The target was an NlpE C-terminal OB domain-containing protein from an unclassified Agarivorans, possibly just one domain of it.

Target sequence: MPYRYYSLLCTLISISSLVSCAPQTSPIKGSFVFGHEAREFIPCGGEALWWQAEPLVTAELLEYYRANIAKPYQAIYVTVQGERLAAQVDGFASEYPAVFEINRVIDWQLTVPSNCQSPQY

The site combined a helical face with a strand and the loop following it. The binder was a nanobody, whose three variable loops are called CDR1, CDR2 and CDR3.

Starting nanobody: QVQLQESGGGLVQAGGSLRLSCKASGISVSSNIMTWYRQAPGKERELVALIKTDGSTSTVDSVKGRFTISRDNVQNTVYLEMNNLKPEDTAVYYCNAFNTRTSQNYWGQGTQVTVSS

This is the structural model for those sequences.
């Protein structure tokens, strides 16, 4: 019987993992900044948010950004899937009205288009 | 051993065109983010254009509409087509390959582009 209880716990964890893997169907475009103590995502036409992600979700983008983006804190243009979460109450993220959890990076480009830069809010 | 060899630089009149080539060996251009950088005398090196592993491209605003990056996976070569060249495009142009899985960076030795007015 301990095998069945362990299987139930694994099944519940697996069910939770399957639910968390459901993709969003509406990609979001915006400006993206990464740096020491800086994680800003501004959806086009939206307000600035603190972004976060599981490490593997952004690993490829962040490795390139860190190694090759010439100016610190340079904004780039991303297309992502994710969800808006409640604002954090402490830390650097608390300066933002909400947190954006990135679940997938679809694309990125070096230049933020002018039609995406407005409004900041 | 990984090598990136740039060619196609030279002296050209303003308004003219050049095509730079970056021949790779020891890596596949389709498995790396391939980037053109440039460095003018007394200036910091700047990113110009890149092509990602999926073939999508991106360019900086100062050259958008004038420069086009492309690649030929069979020839294992990346190109930078530069049209309507201006004196401010004068620089040494460098090819870069970056493997996001291994974090390895490779650089070519550069090719000089000089645009005269």
């Amino acid at each position: 019987m301990p095998y069945r209880y362990y299987s139930l716990l694994c099944t519940l964890i697996s069910i939770s993992s399957l639910v968390s893997c459901a993709p969003q169907t509406s990609p979001i475009k915006g400006s993206f900044v990464f740096g020491h103590e800086a994680r800003e995502f501004i959806p086009c036409g939206g307000e600035a948010l603190w972004w976060q992600a599981e490490p593997l979700v952004t690993a490829e983008l962040l490795e390139y950004y860190r190694a090759n983006i010439a100016k610190p804190y340079q904004a780039i243009y991303v297309t992502v899937q994710g969800e808006r979460l409640a604002a954090q109450v402490d830390g650097f993220a608390s300066e933002y009205p909400a947190v954006f959890e990135i679940n997938r990076v679809i694309d990125w480009q070096l230049t933020v288009p002018s039609n995406c830069q407005s409004p900041q809010y | 051993q990984v090598q990136l060899q740039e060619s196609g630089g030279g002296l050209v009149q303003a308004g003219g065109s050049l095509r730079l080539s970056c021949k790779a060996s020891g890596i596949s251009v389709s498995s790396n983010i391939m980037t053109w950088y440039r460095q003018a005398p007394g200036k910091e090196r700047e990113l110009v254009a890149l092509i990602k592993t999926d073939g999508s491209t991106s360019t900086v605003d100062s050259v958008k509409g004038r420069f086009t990056i492309s690649r030929d996976n069979v020839q294992n070569t990346v190109y930078l087509e530069m049209n309507n060249l201006k004196p401010e495009d004068t620089a040494v142009y460098y090819c870069n390959a970056f493997n996001t899985r291994t974090s390895q960076n490779y650089w070519g030795q550069g090719t000089q582009v000089t645009v005269s007015s």

Numbering runs sequentially along each chain and follows no antibody scheme. The target's helix presented Glu60, Glu63, Tyr64, Ala67 and Asn68, its strand Asp107, Trp108 and Gln109, and its loop Leu110 and Thr111. Every structure and binding outcome here was computed, and none was measured. Each variant changed the nanobody and was compared with the current lead, the best design up to that point.

## Variant 1: position 50

Leucine 50 to valine shortened a CDR2 side chain that lay against the target's Tyr64, Trp108 and Leu110. Predicted affinity came out ahead of the starting design, and this variant became the current lead. Val50 kept the contacts with Trp108 and Leu110 but let go of Tyr64, while the binder's Tyr37 settled against the target's Asn68. A smaller hydrophobic group may have let the surfaces fit together more comfortably.

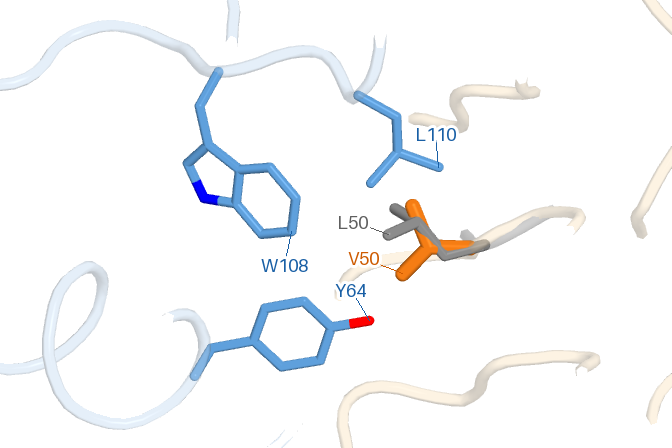
Leucine 50 to valine beside the target's Tyr64, Trp108 and Leu110, with the old side chain gray, the new one orange and target residues blue. Throughout, dashed lines are the polar contacts of just the one model drawn; a bond that most other predictions lack is treated as absent in the text.

## Variant 2: positions 59, 96, 98 and 105

The changes were threonine 59 to glutamine, asparagine 96 to arginine, phenylalanine 98 to asparagine and asparagine 105 to histidine. In CDR3, Phe98 had rested on the target's Glu63, Tyr64 and Ala67, and Asn96 had hydrogen-bonded to its Asn68. The other two made only glancing contact. The variant was predicted to bind far less avidly than the current lead. No reliable complex emerged. Losing the aromatic ring was a plausible cause, though not separable from the rest.

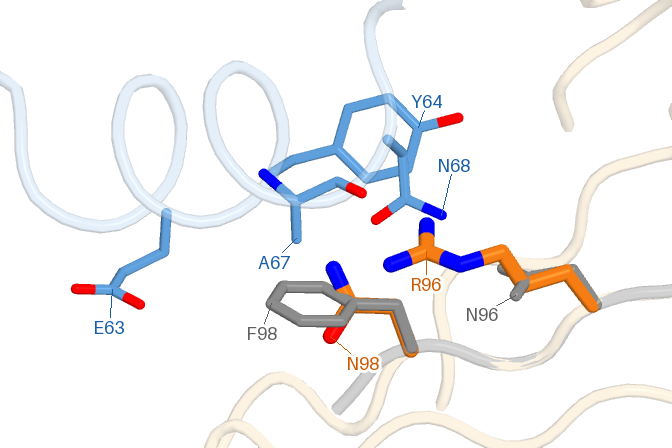
Phenylalanine 98 to asparagine and asparagine 96 to arginine, overlaid on the earlier pose near the target's Glu63, Tyr64, Ala67 and Asn68.

## Variant 3: position 98

Phenylalanine 98 to tryptophan enlarged the ring lying on the target's Glu63, Tyr64 and Ala67. The predicted effect on affinity was severely detrimental. The model could not place the binder with confidence. Aromatic character was evidently insufficient, and the larger indole may not have fitted against the helix.

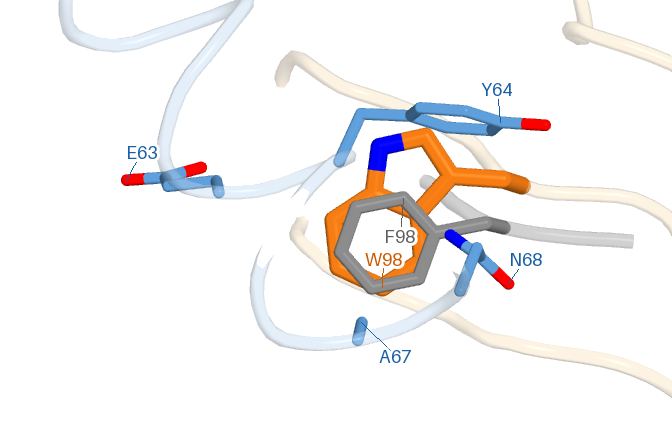
Phenylalanine 98 to tryptophan beside the target's Glu63, Tyr64, Ala67 and Asn68.

## Variant 4: positions 28 and 100

Serine 28 to isoleucine accompanied threonine 100 to serine. Ser28 had no lasting target contact, while Thr100 leaned on the target's Glu60. Modelled binding afterwards was weaker. Ser100 still met Glu60 and Ile28 stayed clear, but the binder's Tyr37 lost its snug contact with the target's Asn68. The contacts did not reveal which change was responsible.

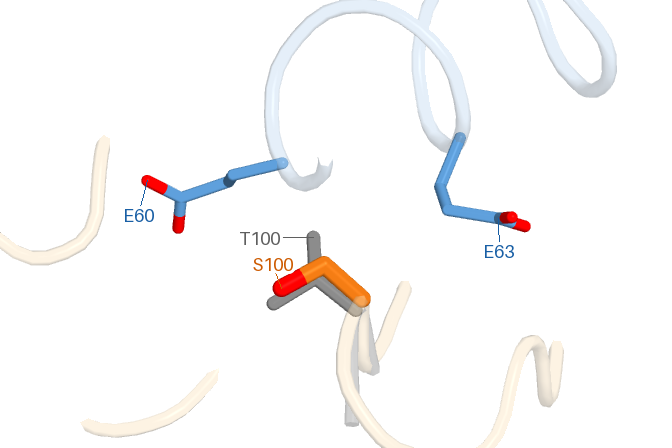
Threonine 100 to serine near the target's Glu60 and Glu63.

## Variant 5: position 57

Threonine 57 to proline altered a CDR2 residue that only grazed the target's Gln109. Predicted affinity came out about even with the current lead, which was retained. Pro57 made no steady contact, and the binder's Tyr37 eased away from the target's Asn68. The threonine side chain apparently contributed little.

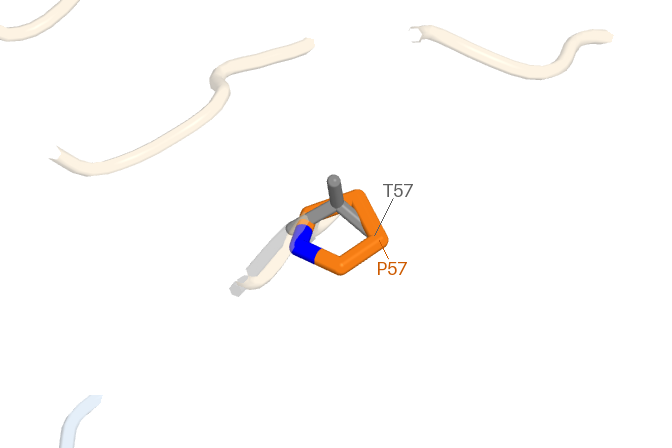
Threonine 57 to proline, with no target residue near enough to be drawn.

## Variant 6: positions 28 and 50

Serine 28 to threonine was paired with valine 50 to leucine. Ser28 lay off the interface, and Val50 touched the target's Trp108 and Leu110. The variant was expected to bind less avidly than the current lead. Thr28 made no steady contact, while Leu50 reached the target's Tyr64 again. This agreed with the first variant's preference for valine, although the second change could have contributed.

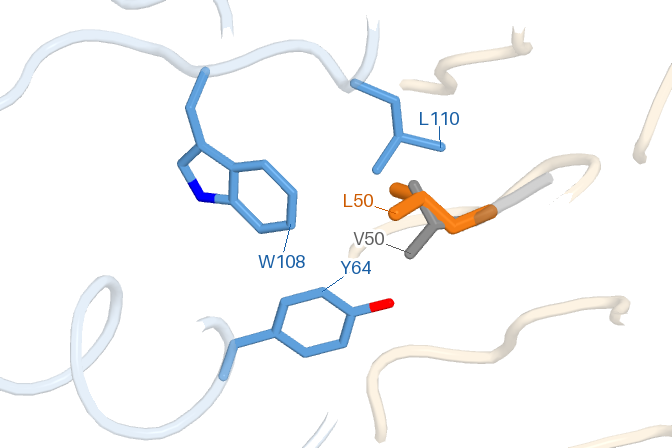
Valine 50 to leucine among the target's Tyr64, Trp108 and Leu110.

## Variant 7: position 96

Asparagine 96 to aspartate replaced an amide that hydrogen-bonded to the target's Asn68. The computed effect on affinity was strongly detrimental. No dependable binding arrangement was found. Aspartate is nearly the same size but is charged and cannot donate a hydrogen bond, so the problem was probably chemical, perhaps a negative charge beside an already acidic helix.

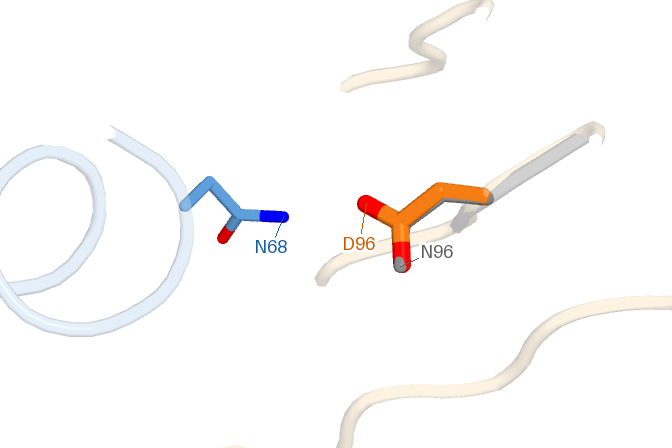
Asparagine 96 to aspartate, overlaid on the earlier pose beside the target's Asn68.

## Variant 8: positions 50 and 54

Valine 50 to leucine came with aspartate 54 to serine. Val50 had sat against the target's Trp108 and Leu110, and Asp54 had no steady partner. Predicted binding was much weaker. Leu50 regained the target's Tyr64, while Ser54 stayed free. The binder's Ser56 and Thr57 backbone gained hydrogen bonds to the target's Asp107 and Gln109, respectively, but its Tyr37 lost both close contact with the target's Asn68 and a bond to that residue's backbone. The binder may have shifted toward the strand at the helix's expense.

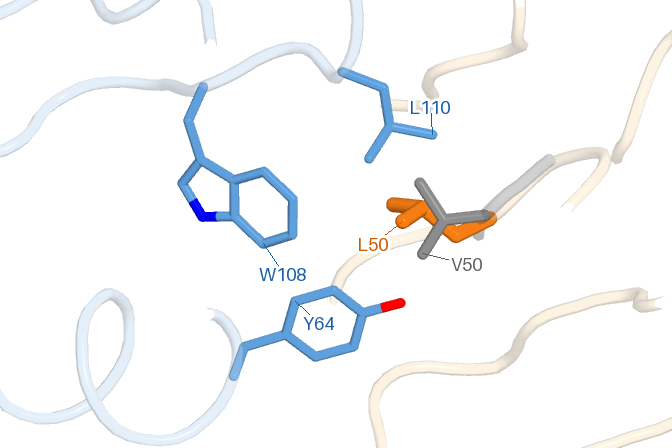
Valine 50 to leucine, shown with the target's Tyr64, Trp108 and Leu110.

## Variant 9: position 33

Isoleucine 33 to tryptophan changed a CDR1 residue nestled against the target's Tyr64. Predicted affinity fell far behind the current lead. The complex could not be modelled convincingly, most likely because there was too little room for so large a ring.

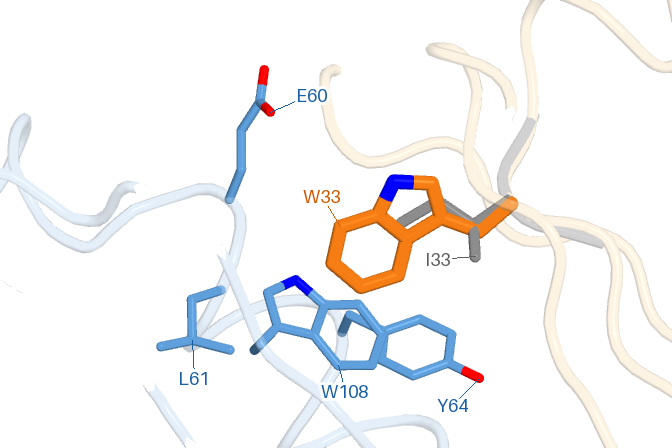
Isoleucine 33 to tryptophan, overlaid on the earlier pose near the target's Glu60, Leu61, Tyr64 and Trp108.

## Variant 10: positions 33, 50, 58 and 103

This variant combined isoleucine 33 to valine, valine 50 to leucine, serine 58 to histidine and serine 103 to arginine. Ile33 had touched the target's Tyr64, and Val50 its Trp108 and Leu110. Ser58 had fitted against the target's Gln109 and Leu110, hydrogen-bonding to both, and Ser103 had bonded to its Glu63. The variant was predicted to bind far less avidly. Its placement was uncertain. Bulky replacements for the small serines may have disrupted close polar contacts, but no single change could be blamed.

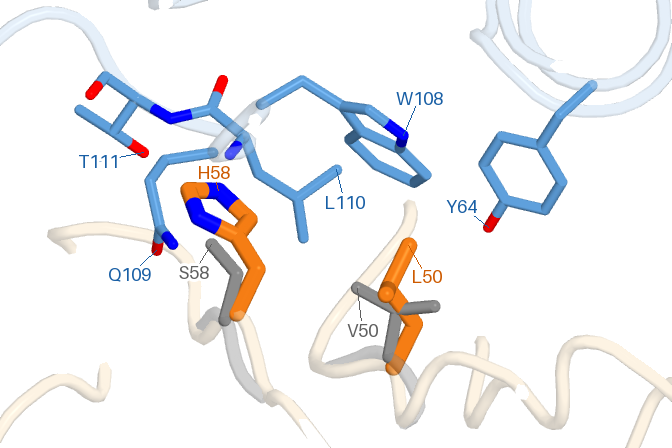
Serine 58 to histidine and valine 50 to leucine, overlaid on the earlier pose near the target's Tyr64, Trp108, Gln109, Leu110 and Thr111.

## Variant 11: positions 56, 58, 59 and 98

The changes were serine 56 to aspartate, serine 58 to leucine, threonine 59 to glutamate and phenylalanine 98 to tyrosine. Ser56 had brushed the target's Asp107, and Thr59 its Leu110 and Thr111. Ser58 had bonded to the target's Gln109 and Leu110, while Phe98 covered the helix. The expected effect on affinity was heavily detrimental. No trustworthy pose resulted. Charge repulsion near the target's Asp107, the loss of Ser58's hydroxyl and the enlarged ring were all possible causes.

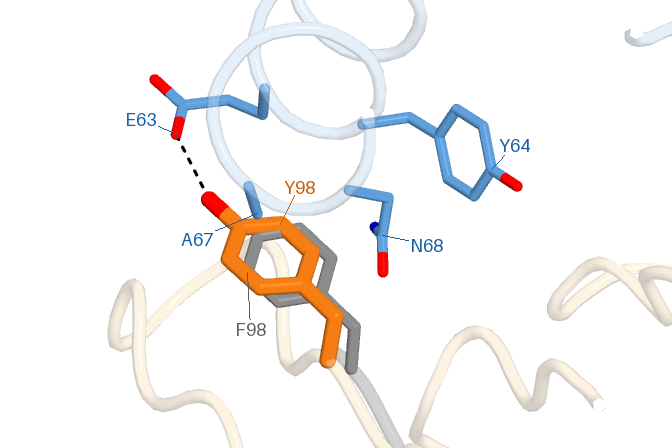
Phenylalanine 98 to tyrosine beside the target's Glu63, Tyr64, Ala67 and Asn68.

## Variant 12: positions 33, 35, 59 and 105

Isoleucine 33 to leucine joined threonine 35 to isoleucine, threonine 59 to tyrosine and asparagine 105 to threonine. Ile33 had pressed on the target's Tyr64 and Thr35 had hydrogen-bonded to it, while the other two were peripheral. Computed binding was far weaker. The model found no convincing fit. Isoleucine cannot reproduce Thr35's hydrogen bond, which may have mattered alongside the other changes.

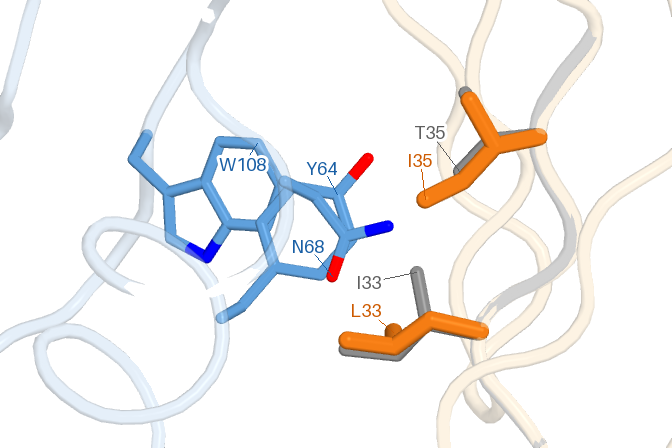
Isoleucine 33 to leucine and threonine 35 to isoleucine, overlaid on the earlier pose near the target's Tyr64, Asn68 and Trp108.

## Variant 13: positions 54, 99, 100 and 101

The changes were aspartate 54 to serine, asparagine 99 to aspartate, threonine 100 to serine and arginine 101 to leucine. Only Thr100 had a steady target contact, with Glu60. Predicted affinity came out ahead, and all four passed into the new current lead. Ser100 kept that contact and the others remained unengaged. Elsewhere, the binder's Ile33 reached the target's Glu60, its Thr53 hydrogen-bonded to that glutamate, and its Ser56 bonded to the target's Asp107, although its Tyr37 loosened against the target's Asn68. The benefit was probably indirect, through loop positioning. Both changes to serine had appeared in poorer variants, so neither could be credited alone.

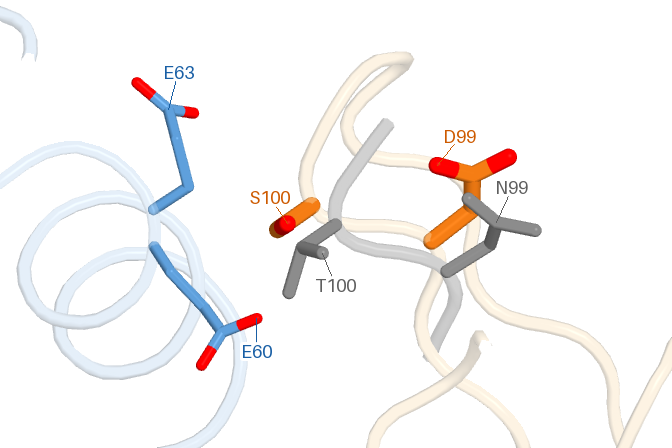
Threonine 100 to serine and asparagine 99 to aspartate near the target's Glu60 and Glu63.

## Variant 14: position 100

Serine 100 to arginine replaced a small residue resting on the target's Glu60. The variant was predicted to bind less avidly than the current lead. Arg100 kept the contact and added a salt bridge to Glu60, so the contacts did not explain the loss. Desolvating and immobilizing a long charged side chain may have cost more than the bridge returned.

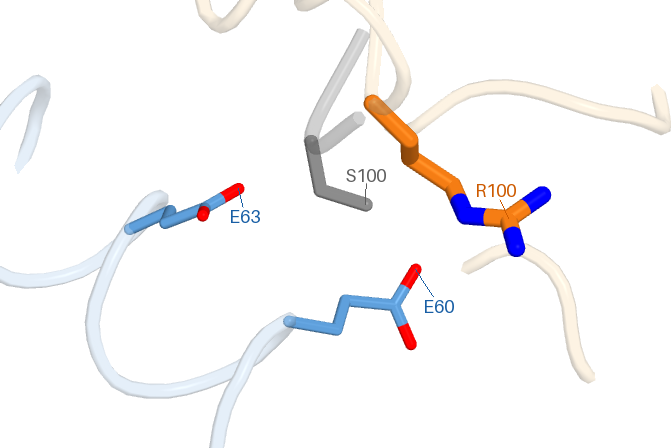
Serine 100 to arginine near the target's Glu60 and Glu63.

## Variant 15: position 98

Phenylalanine 98 to valine removed the ring spanning the target's Glu63, Tyr64 and Ala67. The predicted effect on affinity was sharply detrimental. Val98 reached only Tyr64, which the binder's Val50 now also touched. The binder's Ser100 left the target's Glu60, and its Asp61 lost a hydrogen bond to the target's Thr111. Since tryptophan had also fared badly, this position appeared to need phenylalanine's particular size and shape.

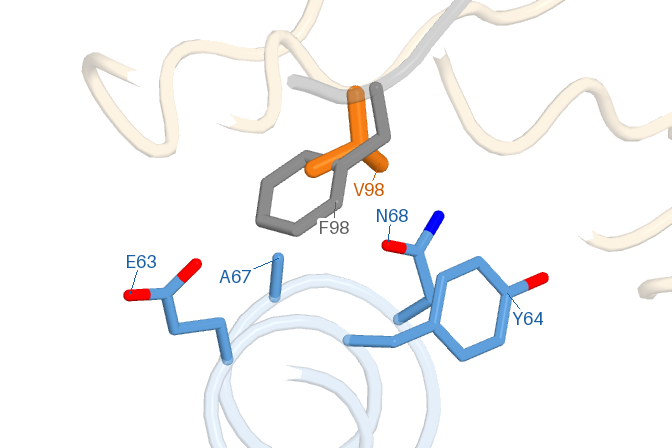
Phenylalanine 98 to valine beside the target's Glu63, Tyr64, Ala67 and Asn68.

## Variant 16: positions 57 and 104

Threonine 57 to proline was combined with glutamine 104 to threonine. Thr57 now hydrogen-bonded through its backbone to the target's Gln109, and Gln104 had no steady contact. Modelled binding was stronger, and both changes entered the current lead. Pro57 preserved the backbone bond, Thr104 stayed off the target, and the binder's framework Lys64 gained a hydrogen bond to the target's Thr111. Proline may have steadied CDR2, but it had been neutral alone in an earlier lead, so the gain could have come from Thr104 or the altered context.

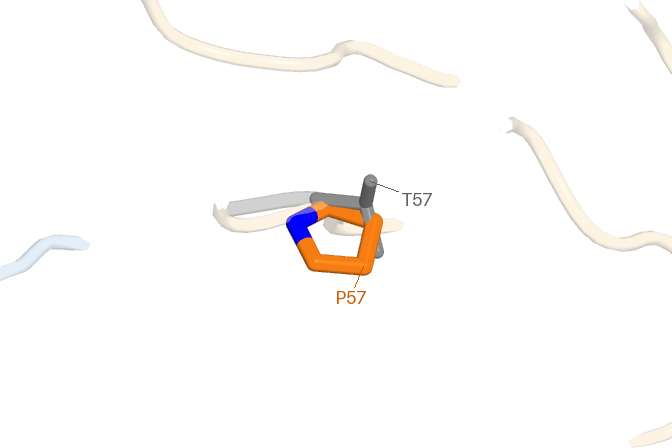
Threonine 57 to proline, with no target residue within drawing range.

## Variant 17: positions 35, 56, 96 and 105

The changes were threonine 35 to arginine, serine 56 to lysine, asparagine 96 to leucine and asparagine 105 to tyrosine. Thr35 had hydrogen-bonded to the target's Tyr64 and Ser56 to its Asp107, while both asparagines now only skimmed its Asn68 region. Predicted affinity came out far behind. No credible complex formed in the model. Every replacement was larger, so crowding was a reasonable guess.

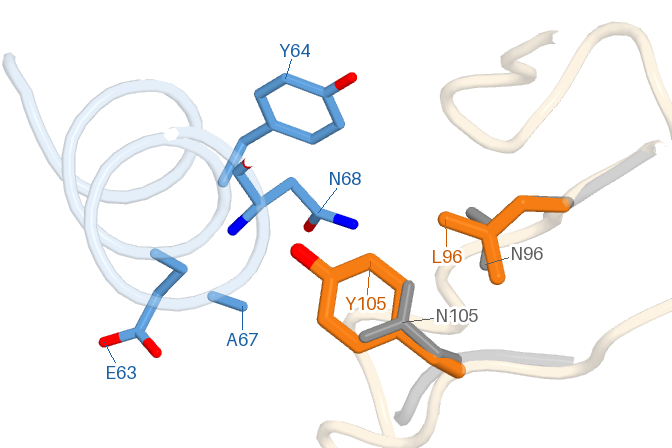
Asparagine 105 to tyrosine and asparagine 96 to leucine, overlaid on the earlier pose near the target's Glu63, Tyr64, Ala67 and Asn68.

## Variant 18: positions 35, 58, 96 and 105

Threonine 35 to glutamate came with serine 58 to leucine, asparagine 96 to arginine and asparagine 105 to arginine. Thr35 had bonded to the target's Tyr64, and Ser58 to its Gln109 and Leu110, while the asparagines touched the helix lightly. The variant was expected to bind far less avidly. Its pose remained unresolved. The combination removed hydroxyls at both parts of the site and added long charged groups, either of which could have hurt.

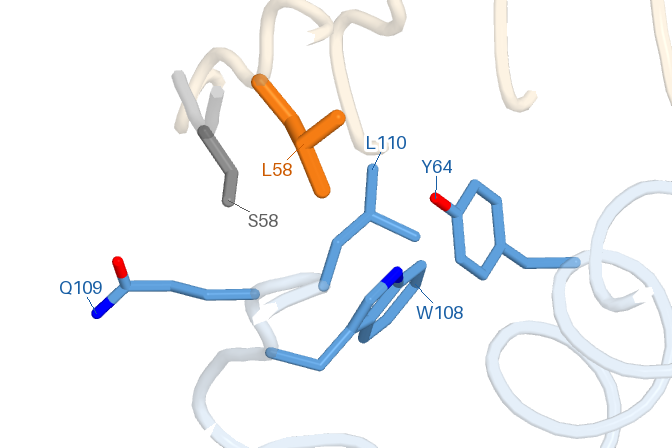
Serine 58 to leucine near the target's Tyr64, Trp108, Gln109 and Leu110.

## Variant 19: positions 56, 58, 98 and 105

The changes were serine 56 to methionine, serine 58 to glutamine, phenylalanine 98 to glycine and asparagine 105 to glycine. The serines had hydrogen-bonded along the target's Asp107, Gln109 and Leu110, Phe98 had covered the helix, and Asn105 had grazed it. The computed effect on affinity was severely detrimental. The binder could not be positioned reliably. Removing Phe98's side chain probably contributed, given the valine result, though the other changes may have too.

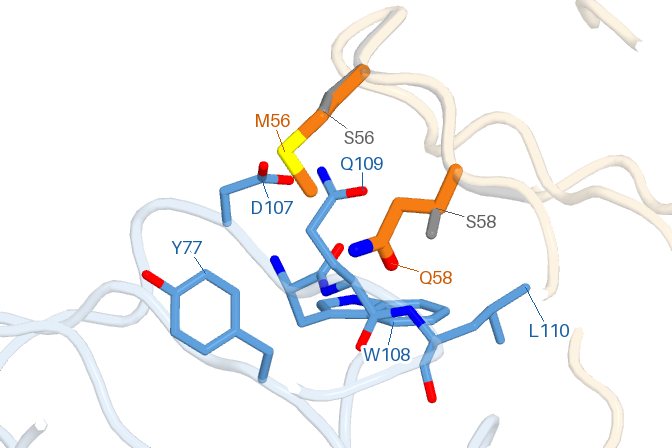
Serine 58 to glutamine and serine 56 to methionine, overlaid on the earlier pose near the target's Tyr77, Asp107, Trp108, Gln109 and Leu110.

## The design and its site

Variant 16 was the best overall, with a confidently modelled interface and predicted binding far better than the start. It carried Val50, Ser54, Pro57, Asp99, Ser100, Leu101 and Thr104.

Final nanobody: QVQLQESGGGLVQAGGSLRLSCKASGISVSSNIMTWYRQAPGKERELVAVIKTSGSPSTVDSVKGRFTISRDNVQNTVYLEMNNLKPEDTAVYYCNAFDSLTSTNYWGQGTQVTVSS

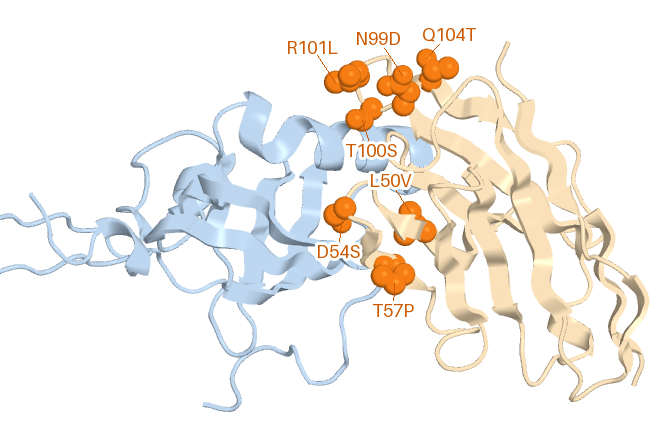
The whole final complex, with the target pale blue, the binder pale orange and the side chains that differ from the start as orange spheres.

Against the target's helix, the predictions favored phenylalanine at binder position 98 and a moderately sized hydrophobic residue such as Ile33, both meeting the target's Tyr64. Valine was preferred to leucine at position 50, where it finally touched the target's Tyr64, Trp108 and Leu110. Around this core, the binder's Thr35, Tyr37, Thr53 and Ser103 hydrogen-bonded to the target's Tyr64, Asn68, Glu60 and Glu63, respectively.

Along the strand and loop, the favored design kept Lys52 salt-bridged to the target's Asp107, Ser56 bonded to that same aspartate, and Ser58 bonded to the target's Gln109 and Leu110. The binder's Leu47 met the target's Leu110, and its Asp61 and Lys64 held the target's Thr111. None of these strand and loop partners was tested alone, so their individual importance remained an inference.

The predictions argued against tryptophan at binder positions 33 and 98, valine at 98, aspartate at 96 and arginine at 100, and against combinations replacing Thr35 or Ser58 with larger groups. They favored preserving the snug hydrophobic core and its small polar neighbors while making modest changes around them.